User: The target is a Lactobacillus bis(5'-nucleosyl)-tetraphosphatase: MEYSAGAIIFRTIETERKFLIVQSLWHRTWGFPKGHLENHETTLQAAHREVFEETGLRPNFLSQFKTSLTYPVASGQDKLVTLFLAQFDEQQVPIWQPEEIVDGKWVDLKTAKDLLSRPALFNCLQEANNFLDF

The starting binder is a nanobody: EVQLVESGGGLVQAGGSLGLSCSASGLTVSEYMNGWYRQAPGKQREFVARIGIFGTTKYADTVKGRFTISRDNAKNTVYLQMNSLKPEDTAVYYCSSDYGDDERYWGQGTLVTVSS

Predicted complex (target, then binder):
């Protein structure tokens, strides 16, 4: 089992909720900022580190929510990705890590559904959005 | 088939130097994020060094200033130069090649023993 962690980052501008999606250098696919756990990190520690490394952002993580997806990787093992939910309502523009990220967008759910590379990623986003509506 | 083969491990005295090599076949190292990891007996594998496709490097704090990662694209080989070695650097060293977060290949490892 391989382990990665990251975050679904949202902000609310006026009354409209937007989510950060990033385009990976690798295959130019859209997803959330994430990466492998390193050393003795918890998943939450890894998510904080990867979000900062890839986006330059330090959003406020909501401890009440996390979600996950599992899929097979080229080695024949399964990979578990844990995604936290984090709020970023500041005006700071992200600074992409050029070795990992080529672009990023703040999008609504409709646009996220069209762009996210895996249906399971959109399902995770929908769970997060449902959590935020309560 | 992708293969990564580490070489250059061995016994060295504390304060000494050692150069490791990772020869790749089945992939082109310049198209991958390349890294070195190590695992001491009874411990988890830990990050040592990484070089990206644009040449950006990152090092673990415990090796910063002592170790240097590099890549020779013509030889399809990744290197780790280890200077000022300490007994706590004793481990099996593994190279990796990553194509994003979802595709990772590992070598079989090479043993480095640093005696006091």

Where do they meet?

Reply: The site spans target loops carrying Trp26, His40 and Glu99, and strands carrying Lys34, His36, Tyr71 and Lys79. The nanobody, numbered sequentially along its chain, approaches mainly through CDR2 and CDR3. Every structure and binding outcome here is computed rather than measured.

User: What happens with D101S and D102E in CDR3?

Reply: The pair is predicted to weaken binding greatly, leaving no reliable pose. Both original aspartates form salt bridges with the target's Lys34 and Lys79, and binder Asp102 also reaches target Arg118. Serine drops a charge and glutamate pushes one farther out, so either could upset this arrangement. The starting design remains the running best.

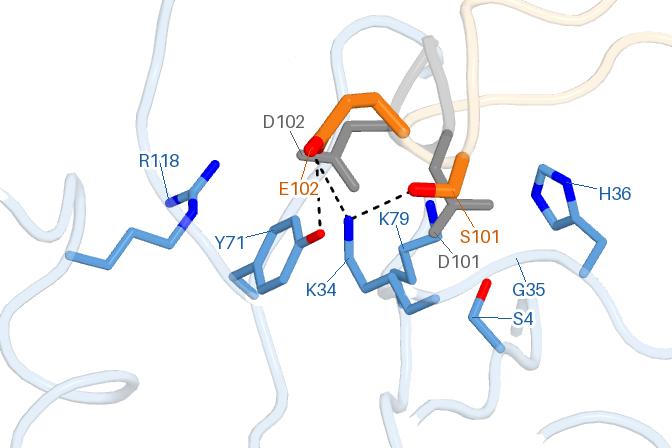
D101S and D102E near target Lys34, Lys79 and Arg118, with old side chains gray, new ones orange and target residues blue. Only one of the repeated predictions is pictured each time, with dashes for its possible hydrogen bonds; the text goes by what most predictions agree on, which may be fewer bonds.

User: And G55E, in CDR2?

Reply: This mutation is predicted to be beneficial, and it joins the running best. Like the glycine, binder Glu55 hydrogen-bonds through its backbone to target Glu99. Elsewhere, binder Asp102 gains contact with target Val73. The new side chain finds no partner, so the contacts do not clearly explain the gain.

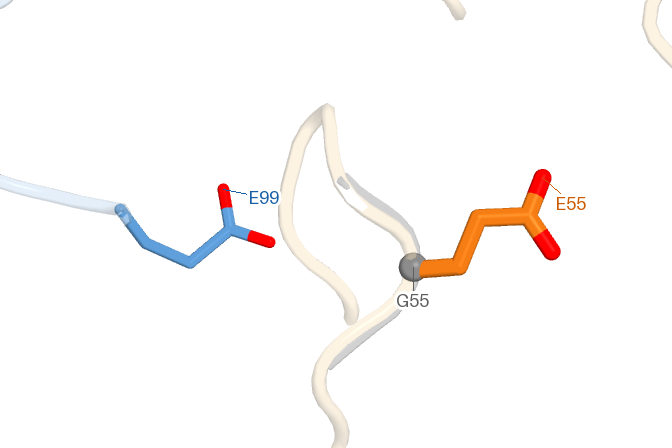
G55E beside target Glu99.

User: How about Y99L with R104S, both in CDR3?

Reply: They are predicted to be severely damaging, with no dependable placement, and are dropped. Binder Tyr99 rests against the target's Trp26 and His27, and binder Arg104 against target His36. The smaller replacements may cover these rings poorly, though their effects cannot be separated.

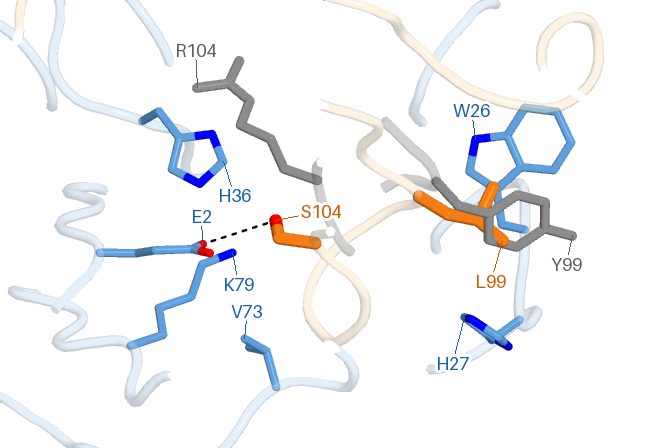
Y99L and R104S with target Trp26, His27 and His36.

User: What does F54Y in CDR2 do alongside G100L in CDR3?

Reply: Strong destabilization of the complex is predicted, so the running best stands. Binder Phe54 lies against the target's Pro98 and Glu99, while binder Gly100 only grazes target Trp26. The new pose is uncertain, but the added hydroxyl or the bulk replacing a flexible glycine could be responsible.

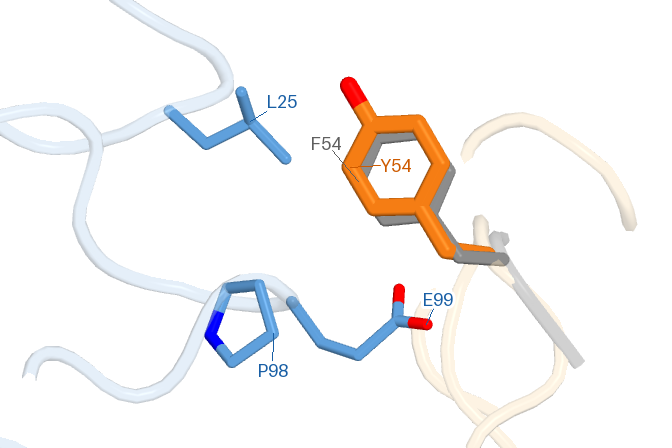
F54Y near target Leu25, Pro98 and Glu99.

User: And T56S with G100D, in those same loops?

Reply: This design is predicted to be highly deleterious and is set aside, its pose unresolved. Binder Thr56 touches and hydrogen-bonds to target Glu99; serine keeps the hydroxyl but loses a methyl. Both designs replacing binder Gly100 fare badly, suggesting that CDR3 needs its flexibility, although neither isolates it.

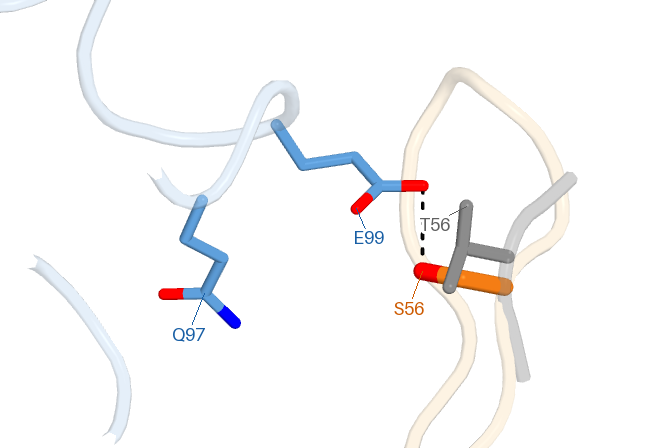
T56S near target Gln97 and Glu99.

User: What about E31V in CDR1 with R50Y in CDR2?

Reply: Binding is predicted to weaken sharply, and neither mutation is kept. Binder Glu31 merely brushes target Trp26, whereas binder Arg50 forms a salt bridge with target Glu38. Tyrosine cannot supply that charge, a possible cause, but there is no trustworthy pose to check.

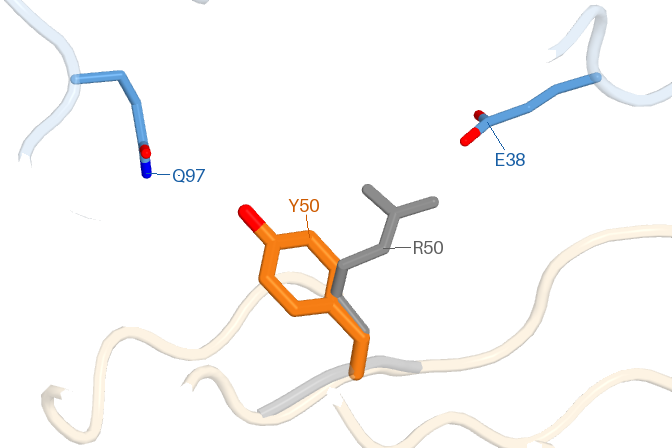
R50Y, laid onto the earlier design's pose, near target Glu38 and Gln97.

User: How do F54L and D101P fare?

Reply: They are predicted to destabilize the complex severely and go no further. No convincing pose emerges. Leucine removes the ring lying against target Pro98. Proline removes both a charge and a backbone NH where binder Asp101 makes salt bridges and backbone hydrogen bonds, the latter with the target's His36 and Lys79.

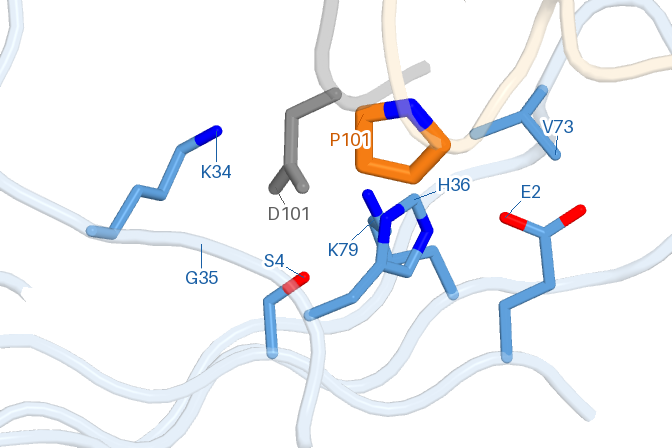
D101P, laid onto the earlier design's pose, among target Ser4, Lys34, His36 and Lys79.

User: What about F54W with R104K?

Reply: The combination is predicted to be very damaging, yields no reliable pose and is discarded. Tryptophan may be too large beside target Pro98. Lysine keeps the charge but lacks arginine's flat guanidinium group, which may suit target His36. Either could account for the loss.

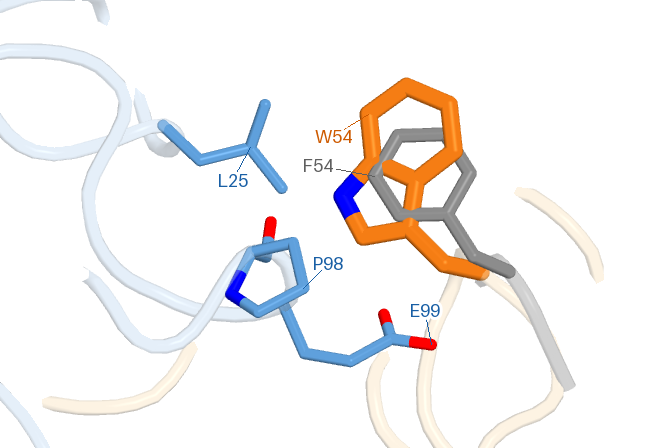
F54W, laid onto the earlier design's pose, beside target Leu25, Pro98 and Glu99.

User: And I53A in CDR2 with D102N?

Reply: A large loss of binding is predicted, so the running best is unchanged. Binder Ile53 nestles against the target's Leu25 and Trp26, which alanine would struggle to reach. Asparagine keeps the shape of binder Asp102 but cannot form its salt bridge with target Lys79. Without a credible pose, both explanations are tentative.

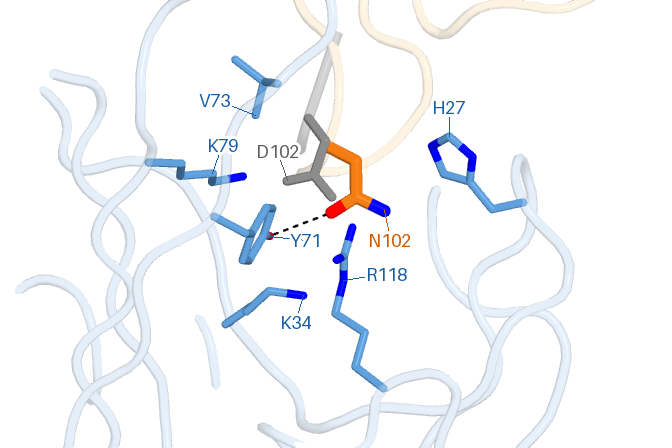
D102N near target Tyr71, Val73 and Lys79.

User: What does D101N do alone?

Reply: It is predicted to be strongly deleterious and is not retained. Binder Asn101 still lies against target Gly35 and finds hydrogen bonds to the target's Glu54, Glu100 and Lys34 backbone. However, the salt bridges with target Lys34 and Lys79 vanish, as do the hydrogen bonds to target Ser4 and His36. CDR2 also loses some contacts. Since asparagine is nearly aspartate's size, charge seems to be what matters, consistent with the serine and proline designs.

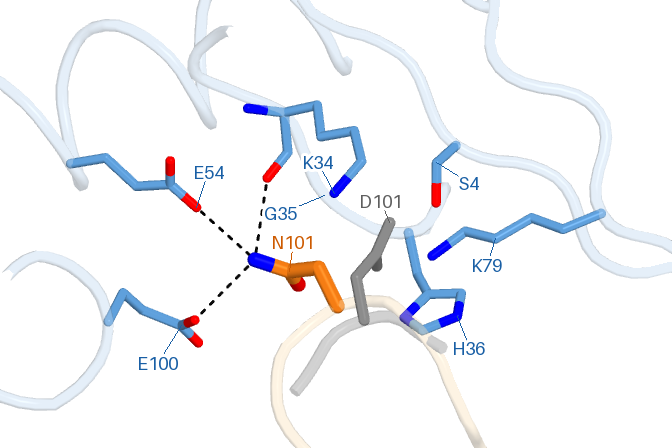
D101N among target Lys34, Gly35, Glu54, Lys79 and Glu100.

User: And Y99R alone?

Reply: It is predicted to weaken binding greatly, so the tyrosine stays. Binder Arg99 keeps contact with target Trp26 but loses target His27. Binder residues 55 and 56 also lose backbone hydrogen bonds to target Glu99. An aromatic ring here may both fit the target's rings and help position the nanobody.

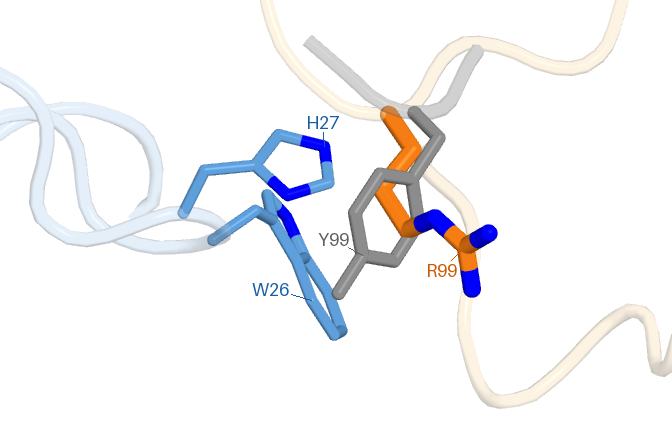
Y99R beside target Trp26 and His27.

User: What if Y99N and D101N come together?

Reply: The complex is predicted to be heavily destabilized, with no settled pose, and the design is dropped. It removes both the ring facing target Trp26 and His27 and a charge facing target Lys34 and Lys79. D101N alone already carries a large penalty, so the share of Y99N is unknown.

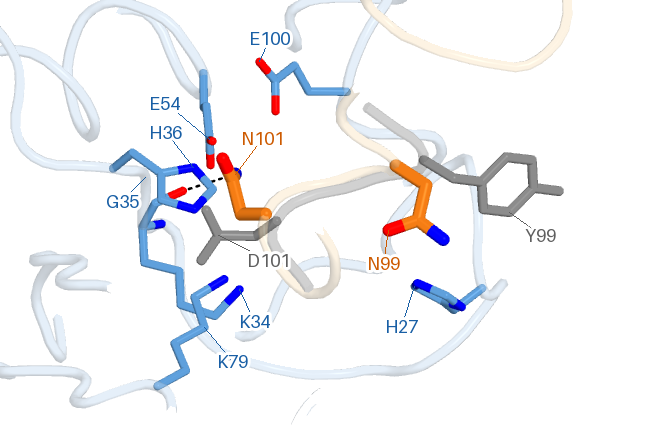
D101N and Y99N near target His27, Lys34 and Lys79.

User: How does D102M fare?

Reply: This mutation is predicted to be severely damaging and is left behind. Binder Asp102 touches the target's Tyr71 and Val73, hydrogen-bonds to that tyrosine and pairs with target Lys79. Methionine offers nonpolar surface but no charge. Its placement is uncertain, yet alongside the glutamate and asparagine designs it suggests a need for a short acidic side chain.

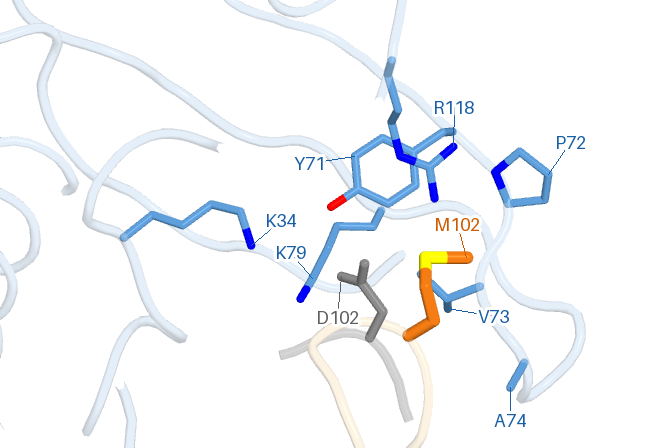
D102M, laid onto the earlier design's pose, near target Tyr71, Val73 and Lys79.

User: What about F54H?

Reply: It is predicted to be neutral, and the running best keeps phenylalanine. Binder His54 preserves the contact and backbone hydrogen bond with target Glu99 but loses target Pro98, while binder Phe47 gains contact with target Glu38. A compact ring seems sufficient. The tyrosine, leucine and tryptophan designs each carry another mutation, so they cannot establish that it is required.

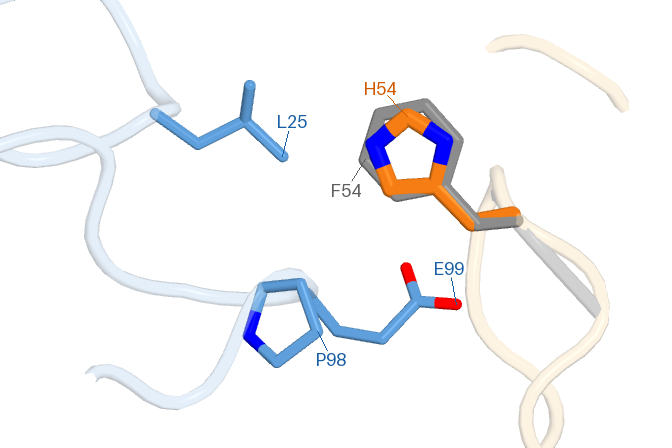
F54H beside target Leu25, Pro98 and Glu99.

User: And I53V with T56H, both in CDR2?

Reply: Together they are predicted to strengthen binding, and both enter the running best. Binder Val53 keeps target Trp26 but gives up target Leu25, which binder Phe54 now touches. Binder His56 retains threonine's hydrogen bonds to target Glu99 and also rests against target Pro98. Broader coverage of that loop may help, though neither mutation can be credited alone.

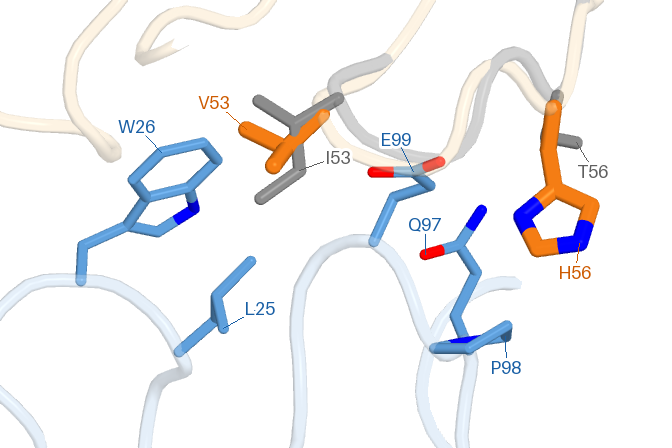
I53V and T56H with target Leu25, Trp26, Pro98 and Glu99.

User: What do E31S and Y32N in CDR1 do with D98R in CDR3?

Reply: They are predicted to be advantageous, and all are carried forward. Binder positions 31 and 32 only skim target Trp26, before and after. Binder Asp98 does likewise, but its arginine replacement forms a salt bridge with target Glu100. Binder Glu103 and Arg104 also gain hydrogen bonds to the target's His27 and His36, respectively. The charge reversal plausibly suits this acidic loop, but its contribution is not isolated.

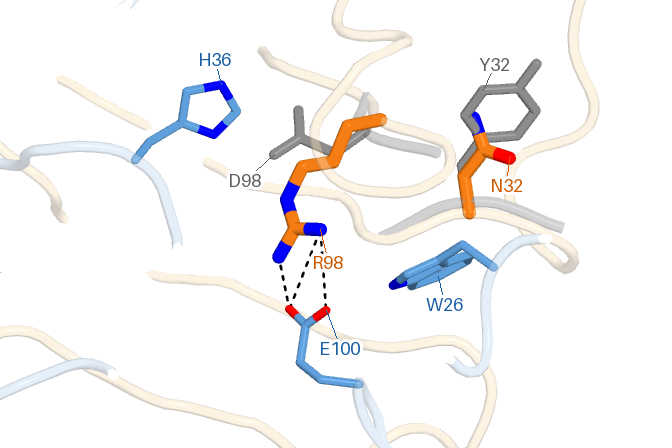
D98R and Y32N with target Trp26, His36 and Glu100.

User: How about G52D in CDR2 with D101W and D102E?

Reply: The design is predicted to be highly deleterious, has no dependable pose and is not adopted. Binder Gly52 sits at the edge of target Glu99, which could repel an aspartate. Tryptophan puts uncharged bulk against the target's Lys34 and Lys79, and glutamate lengthens the side chain serving target Tyr71, Lys79 and Arg118. Any of these could contribute.

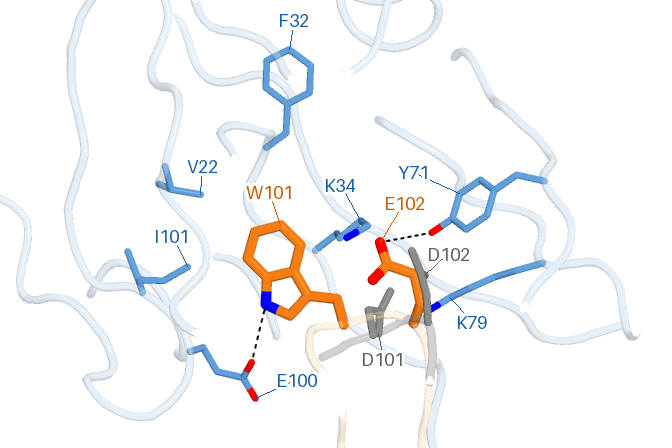
D101W and D102E near target Lys34, Tyr71 and Lys79.

User: Which design is best overall?

Reply: The one carrying E31S, Y32N, I53V, G55E, T56H and D98R is predicted to bind far better than the start, with a confidently modelled interface. Its sequence is: EVQLVESGGGLVQAGGSLGLSCSASGLTVSSNMNGWYRQAPGKQREFVARIGVFEHTKYADTVKGRFTISRDNAKNTVYLQMNSLKPEDTAVYYCSSRYGDDERYWGQGTLVTVSS

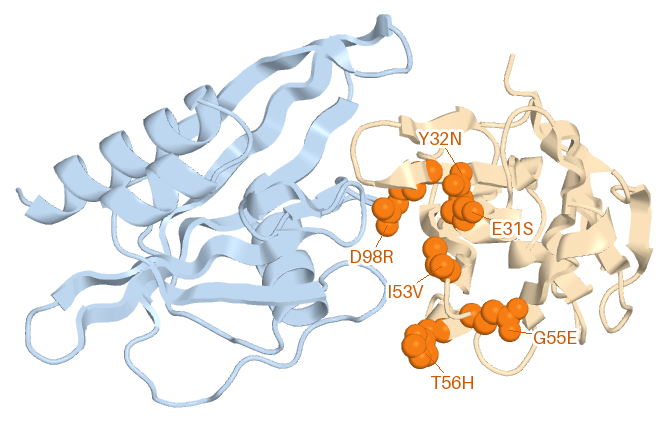
The final complex, with the target pale blue, the binder pale orange and side chains that differ from the start as orange spheres.

User: So what does this target want from a binder?

Reply: The predictions favor aspartates at binder positions 101 and 102, facing the target's Lys34, Lys79 and Arg118, and tyrosine at binder position 99 against target Trp26 and His27. Single mutations support all three choices.

In CDR2, they favor backbone hydrogen bonds from binder residues 53 to 56 to target Glu99, with a branched nonpolar side chain at 53, a compact ring at 54, glutamate at 55 and, alongside Val53, histidine at 56. Arginines at binder positions 98 and 104 appear to suit target Glu100 and His36, respectively, though that evidence comes from combined mutations.

The predictions argue against neutralizing either aspartate or giving up the ring at binder position 99. Less certainly, they also disfavor lengthening Asp102 or replacing the binder's Arg50, Gly52 or Gly100.